# Varying an antibody Fv against the growth inhibitor PemK

The target, PemK from Hyphomicrobiales, had this sequence: MKRGDVVIVAAQGEHGKPRPALVVQNDLIDDVDTTLVCLITTSTEISAAFRLAVAPNASNGLVDHSHVMLDKTTMVLRRKCRAVVGRLSDAQMADVDLRLAFVLGLGG

The binder began as this antibody Fv: VH: QVQLVQSGAEVKKPGSSVKVSCKASGGDFDTFQYSWVRQAPGQGLEYLGYIYLVRDKERYNQKFKGRVTITADKSTSTAYMELSSLRSEDTAVYYCARIEFDPGIGDPLFYWGQGTMVTVSS VL: DVVMTQSPLSLPVTLGQPASISCRSSQSLVASDGDTYLYWFQQRPGQSPRRLIYKASNRDSGVPDRFSGSGSGTDFTLKISRVEAEDVGVYYCMQGVNTIFTFGQGTKLEIK

Predicted structure:
Amino acid sequence: MKRGDVVIVAAQGEHGKPRPALVVQNDLIDDVDTTLVCLITTSTEISAAFRLAVAPNASNGLVDHSHVMLDKTTMVLRRKCRAVVGRLSDAQMADVDLRLAFVLGLGG
Amino acid sequence: QVQLVQSGAEVKKPGSSVKVSCKASGGDFDTFQYSWVRQAPGQGLEYLGYIYLVRDKERYNQKFKGRVTITADKSTSTAYMELSSLRSEDTAVYYCARIEFDPGIGDPLFYWGQGTMVTVSS
Amino acid sequence: DVVMTQSPLSLPVTLGQPASISCRSSQSLVASDGDTYLYWFQQRPGQSPRRLIYKASNRDSGVPDRFSGSGSGTDFTLKISRVEAEDVGVYYCMQGVNTIFTFGQGTKLEIK
């Protein structure tokens, strides 16, 4: 499981339905039991510039037009990542980097 | 470790329906996409559609819309494909496939079942 | 629907000689992410298909380096630099630019 992977995470709570998420944690931080992810939603009311639109394809493991919620980075237990189903492209991850830096107030 | 075992060969009459099963083992059944592909004798591969169990969503190739139904039973780890209003040109080997990420390659792979021969004849 | 067209459909080749298979798509396979979603599969007699090439030019693990993929946009080529007896089978291109995939008609490679 590496930065840029699309993973299926087990949701905490009564429903437990799995959800897709993008791994955004630096790969050099690999000796902890958690990772940082951005959840992926199919909500059509996404207008924020810091959410990345992703079209589904054979590589990313998504089936719907989706948005990566880069404004809502979430910590998850690594054992709750049930499967890796794909990856975003290098070009998309460069865009993720820029949007995360904006969201976190990091200057260039 | 992935194993997809399909139901046995079937002989059907035109106008009837067939339902092919695909029992999966290895990994968490409900985290995968299950696809169906067919191959008529001496012909190429033809994608029918898929079911995405993470969101209980299915999509079909428009060529088969209205005739193909793809379902799954999570309690038995089994995917199904049903084709209705059968014609002689539906005679084919029907494959199920599971799409998985292979960590060494970077793109998801198809892991294929053994195939199910469906023969439609009068 | 993205239509995939292969040529030739039958390819008799002498052992040790090169082989070339063309694939054309009805629309560009370059997605908005900059990647090209073209795949090549090999199906040996009596077996399920095996992927050889992903994203136009990348060989899968365990695929001999005599196989190479190339092309851009709508025109793609699979080359075998030196055909071996184990290469007999049918070769398919596939588009993966969306979630409903489509295959070319297949190219049957035979040793003559």

The site centred on a PemK loop running from Pro56 to Asp64, which both antibody chains touched. The heavy chain also reached strands carrying Ile8, Pro20 and Arg82 through Arg87. Binder residues take the prefix H: for heavy or L: for light, target residues take none, and numbering is sequential along each chain.

Every structure here was generated by a model, and every effect on binding was predicted from those structures rather than measured.

## L:p.Val97Leu

The binder was altered by L:p.Val97Leu, and its predicted grip stayed about as it was. In CDR-L3, valine and leucine alike only grazed Pro56 and Asn57, suggesting that the extra carbon had little to bury against. The starting sequence remained the working design.

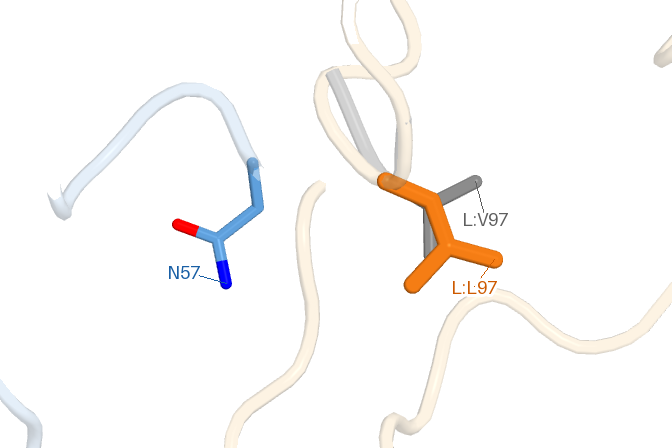
L:p.Val97Leu is shown with the old side chain gray, the new one orange and target Asn57 blue. Each close-up shows one of several predicted models, with close polar atoms joined by dashes; the text goes by what most predictions agree on, which may be fewer bonds.

## H:p.Asp107Tyr

Once H:p.Asp107Tyr was in the sequence, predicted affinity was far lower. The CDR-H3 aspartate had rested against Ser59 and hydrogen-bonded to it. The variant could not be placed reliably, perhaps because a bulky ring did not fit where a short carboxylate had met the serine.

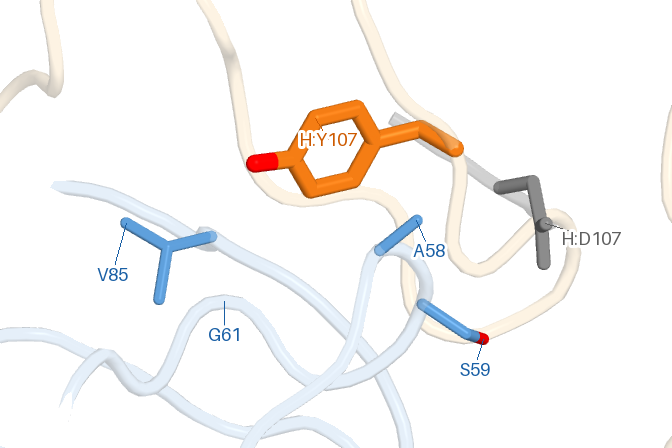
H:p.Asp107Tyr is laid onto the earlier pose, beside target Ala58, Ser59, Gly61 and Val85.

## H:p.Tyr52Lys

Here was the takeaway for H:p.Tyr52Lys: predicted binding improved. The CDR-H2 tyrosine had leaned on Val63. Lysine kept that contact and added a hydrogen bond to the Gly61 backbone, so its carbon chain and terminal amine probably both helped. Nearby, H:Lys57 and H:Arg59 settled against Val63, although H:Tyr50 eased off it and H:Lys57 lost its salt bridge to Asp64. This variant became the working design.

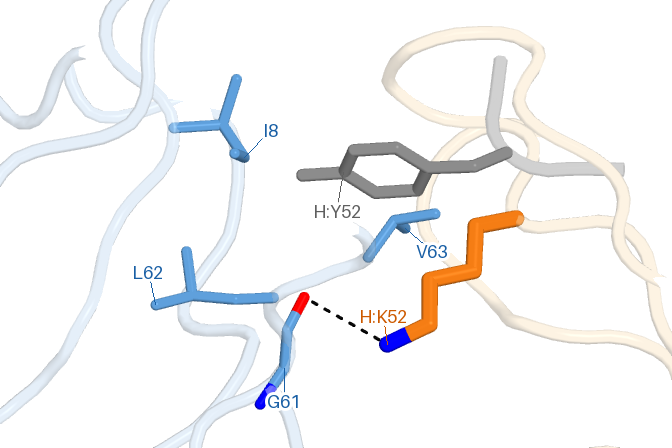
H:p.Tyr52Lys appears with target Ile8, Gly61, Leu62 and Val63.

## L:p.Tyr37Asp

The substitution L:p.Tyr37Asp greatly loosened the modelled grip. In CDR-L1, tyrosine had lain against Asn57 and hydrogen-bonded to it. Aspartate gave no dependable binding arrangement. Though also polar, it presumably lacked the reach and broad face of the ring.

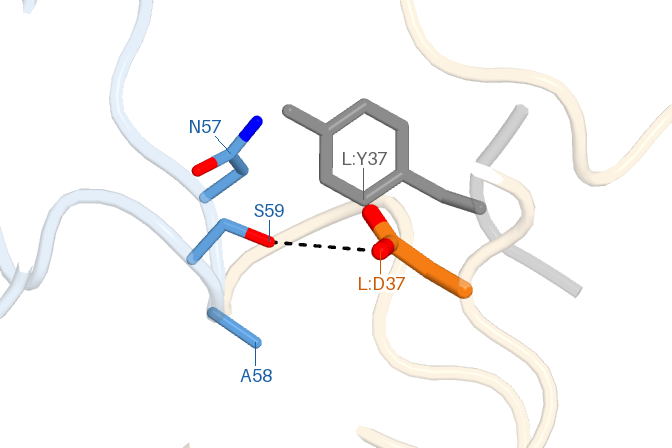
L:p.Tyr37Asp appears with target Asn57, Ala58 and Ser59.

## H:p.Tyr50Trp

With H:p.Tyr50Trp in place, computed affinity was essentially unchanged. The CDR-H2 tyrosine had only brushed Val63. Tryptophan pressed against it, but H:Arg59 lost its own contact there, so the effects may have cancelled. The working design kept tyrosine.

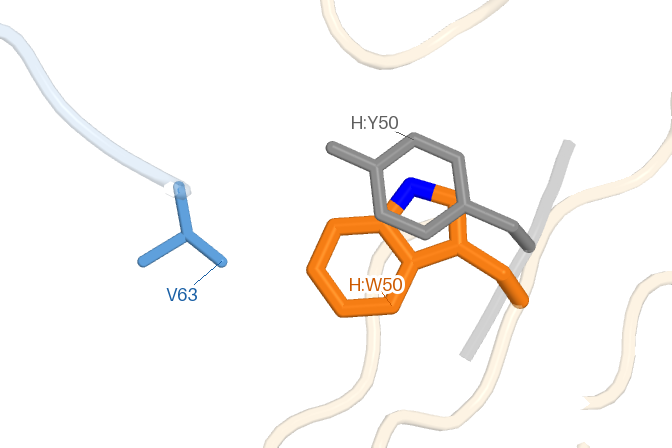
H:p.Tyr50Trp is shown beside target Val63.

## H:p.Asp107Ser

The takeaway for H:p.Asp107Ser was that predicted binding deteriorated. The hydrogen bond from aspartate to Ser59 gave way to a glancing touch. Since both a larger and a smaller replacement had fared worse, the carboxylate itself seemed to matter.

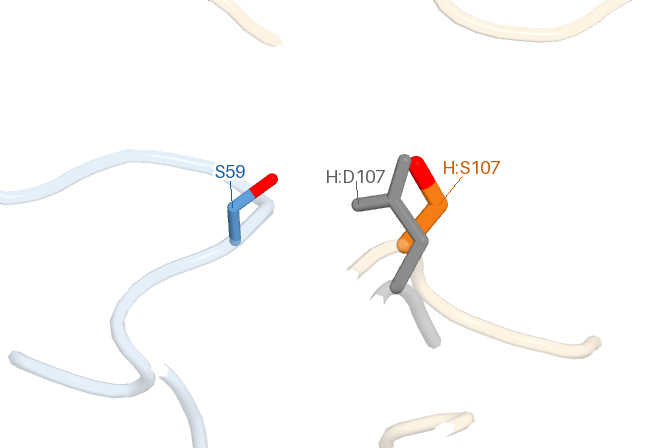
H:p.Asp107Ser is shown beside target Ser59.

## H:p.Pro108Arg

The binder was changed by H:p.Pro108Arg, and its predicted hold slackened sharply. Proline in CDR-H3 had nestled against Ala58 and Ser59, whereas arginine left the complex uncertain. A long, charged side chain may have crowded this spot while removing proline's restraint on the binder loop.

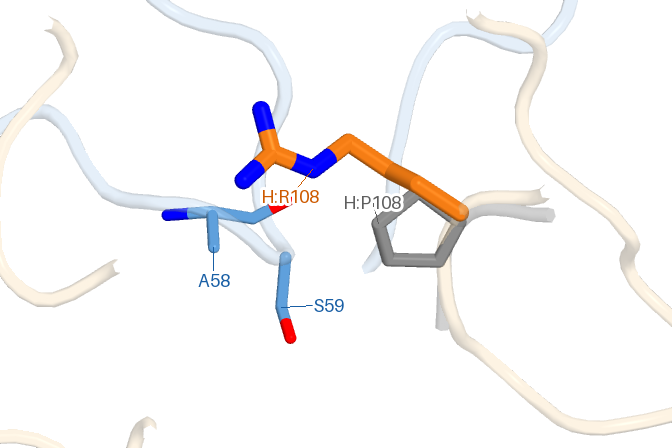
H:p.Pro108Arg appears with target Ala58 and Ser59.

## L:p.Phe101Ser

Once L:p.Phe101Ser was introduced, expected affinity was much lower. The CDR-L3 phenylalanine had covered Ala58, and the serine variant found no convincing position on PemK. A small polar group was probably poor company for the alanine's methyl.

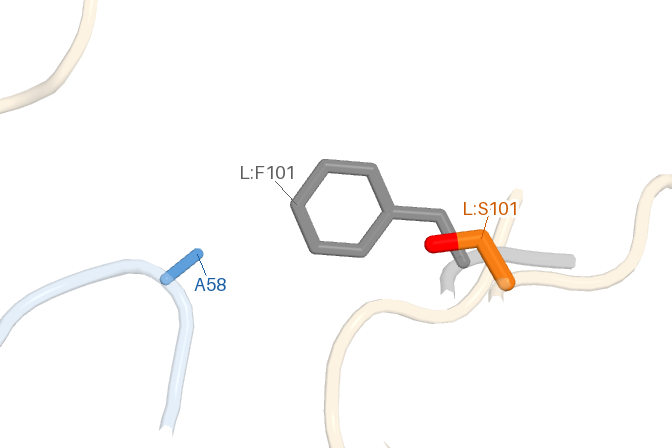
L:p.Phe101Ser is shown beside target Ala58.

## L:p.Gly96Tyr

For L:p.Gly96Tyr, the message was that modelled binding deteriorated badly. Glycine in CDR-L3 had made a backbone-to-backbone hydrogen bond with Ala58, which tyrosine replaced with packing. L:Tyr37 gained contacts with Ala58 and Ser59, while L:Tyr39 lost its contact with Ala58. Having no side chain had probably let glycine bring the backbones together.

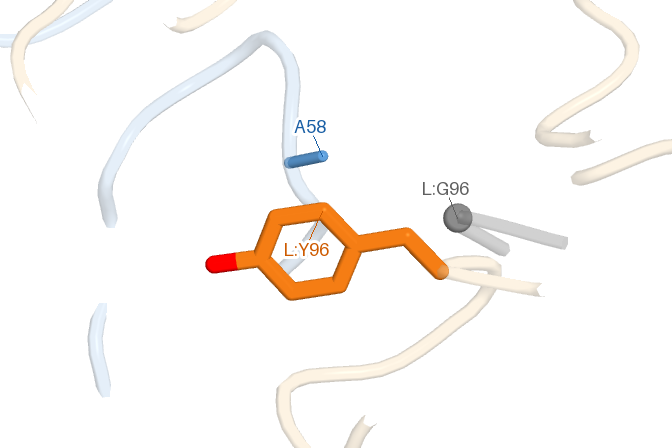
L:p.Gly96Tyr is shown beside target Ala58.

## H:p.Val54Ile

Altering the binder by H:p.Val54Ile tightened its predicted grip. Valine in CDR-H2 had rested on Ile8. Isoleucine kept that contact and also reached Arg82, so its extra carbon plausibly filled spare room over the target's strands. This substitution joined H:Lys52 in the working design.

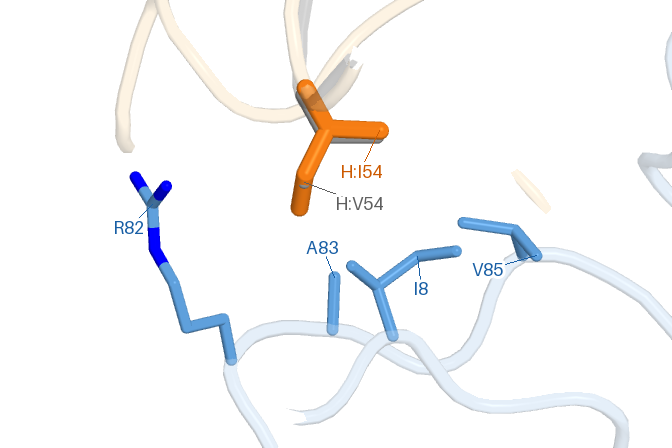
H:p.Val54Ile appears with target Ile8, Arg82, Ala83 and Val85.

## H:p.Thr31Ile

With H:p.Thr31Ile in the sequence, predicted affinity fell steeply. The CDR-H1 threonine had sat against Ala83, but isoleucine yielded no trustworthy complex. It added bulk and removed a hydroxyl, and this variant alone could not separate those effects.

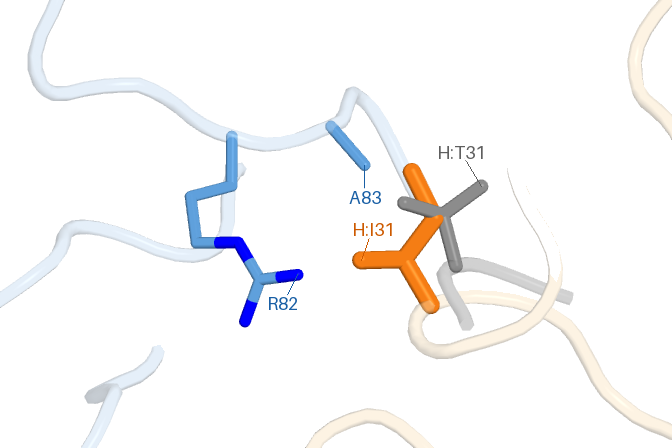
H:p.Thr31Ile is laid onto the earlier pose, beside target Arg82 and Ala83.

## H:p.Thr31Val

Here was the takeaway for H:p.Thr31Val: computed binding deteriorated severely. Valine kept the Ala83 contact and added Ile8 and Arg82, while H:Asp28 and H:Asp30 formed salt bridges with Arg82. In CDR-H2, however, H:Lys52 lost its bond to Gly61, H:Ile54 left Arg82 and H:Arg55 left Ile8.

Valine is about the size of threonine, so both variants at this position pointed to the missing hydroxyl, though the contacts did not reveal its role.

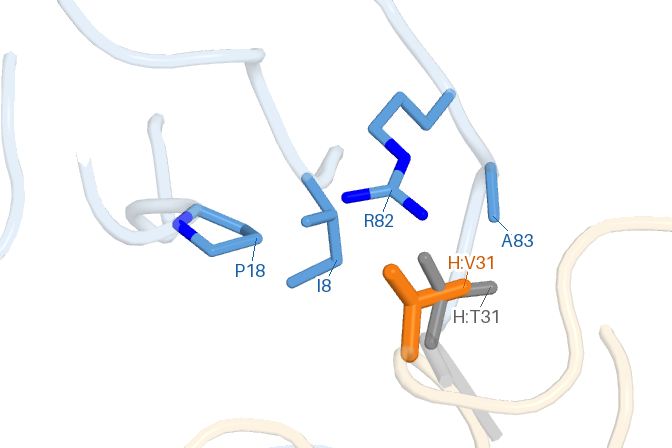
H:p.Thr31Val is shown with the old binder laid onto the new pose, near target Ile8, Pro18, Arg82 and Ala83.

## H:p.Tyr50Thr

The binder was altered by H:p.Tyr50Thr, and its modelled grip became far looser. Tyrosine had scarcely met Val63, yet the threonine variant could not be positioned with confidence. So faint a contact did not explain the loss. Because tryptophan had been tolerated, an aromatic ring here may have supported the neighbouring binder loops.

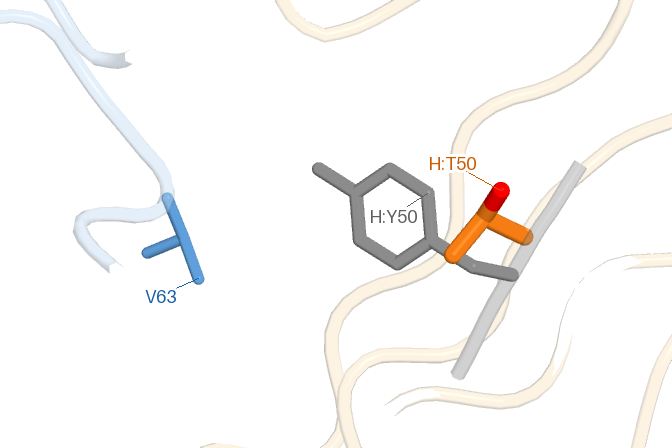
H:p.Tyr50Thr is shown beside target Val63.

## H:p.Arg55Met

Once H:p.Arg55Met was in the sequence, predicted affinity was higher. The CDR-H2 arginine had lain against Ile8 and Pro20, both nonpolar. Methionine kept them and added Val63, and a flexible chain without a charge probably suited that patch better. H:Tyr50 also returned to Val63, and H:Lys57 regained its salt bridge with Asp64. This variant became the working design.

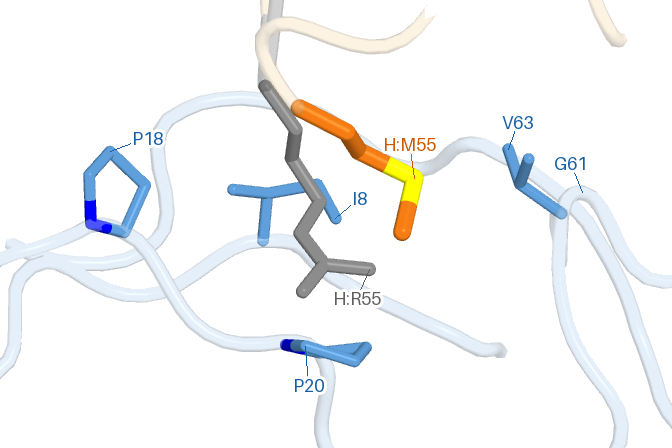
H:p.Arg55Met appears with target Ile8, Pro18, Pro20, Gly61 and Val63.

## L:p.Lys55Ser

The upshot of L:p.Lys55Ser was that predicted binding deteriorated. Lysine in CDR-L2 had hydrogen-bonded to Ser59. Serine, apparently too short to span the gap, made no lasting contact with the target, and H:Pro108 also slipped off Ser59. The lysine stayed.

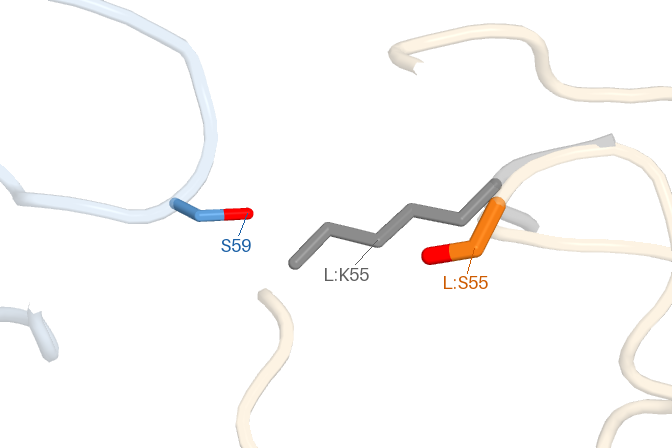
L:p.Lys55Ser is shown beside target Ser59.

## H:p.Tyr52Lys, H:p.Val54Ile and H:p.Arg55Met together

The best design carried these three substitutions, all in CDR-H2. It was predicted to bind far better than the starting Fv, and its interface was modelled with confidence.

Its sequence was: VH: QVQLVQSGAEVKKPGSSVKVSCKASGGDFDTFQYSWVRQAPGQGLEYLGYIKLIMDKERYNQKFKGRVTITADKSTSTAYMELSSLRSEDTAVYYCARIEFDPGIGDPLFYWGQGTMVTVSS VL: DVVMTQSPLSLPVTLGQPASISCRSSQSLVASDGDTYLYWFQQRPGQSPRRLIYKASNRDSGVPDRFSGSGSGTDFTLKISRVEAEDVGVYYCMQGVNTIFTFGQGTKLEIK

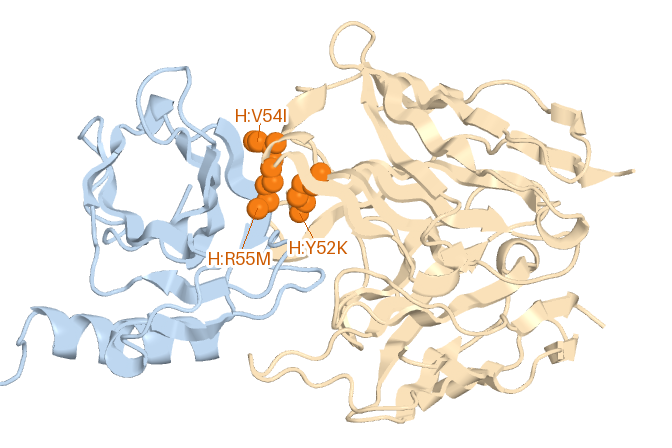
The whole final complex shows the target in pale blue and the binder in pale orange, with side chains that differ from the start as orange spheres.

So what did PemK want from a binder? Around Asn57, Ala58 and Ser59, the predictions favored keeping a close, specific fit. That meant hydrogen bonds from L:Tyr37, L:Lys55 and H:Asp107, nonpolar rings at H:Pro108 and L:Phe101, and the unobstructed backbone of L:Gly96. H:Phe101 along Val84 to Arg87, L:Asp33 at Ser89, and the salt bridges from H:Lys57 and H:Arg59 to Asp64 also formed part of the interface, but those positions were never varied.

Across Ile8, Pro20, Val63 and Arg82, the predictions favored fuller nonpolar coverage from H:Ile54 and H:Met55, with the long H:Lys52 donating a hydrogen bond to the Gly61 backbone. They also favored an aromatic ring at H:50 and the small, hydroxyl-bearing H:Thr31. They argued against crowding Ala58 and Ser59, shortening the side chains that reached that loop, replacing aromatic rings with small polar groups, and making H:31 purely hydrophobic.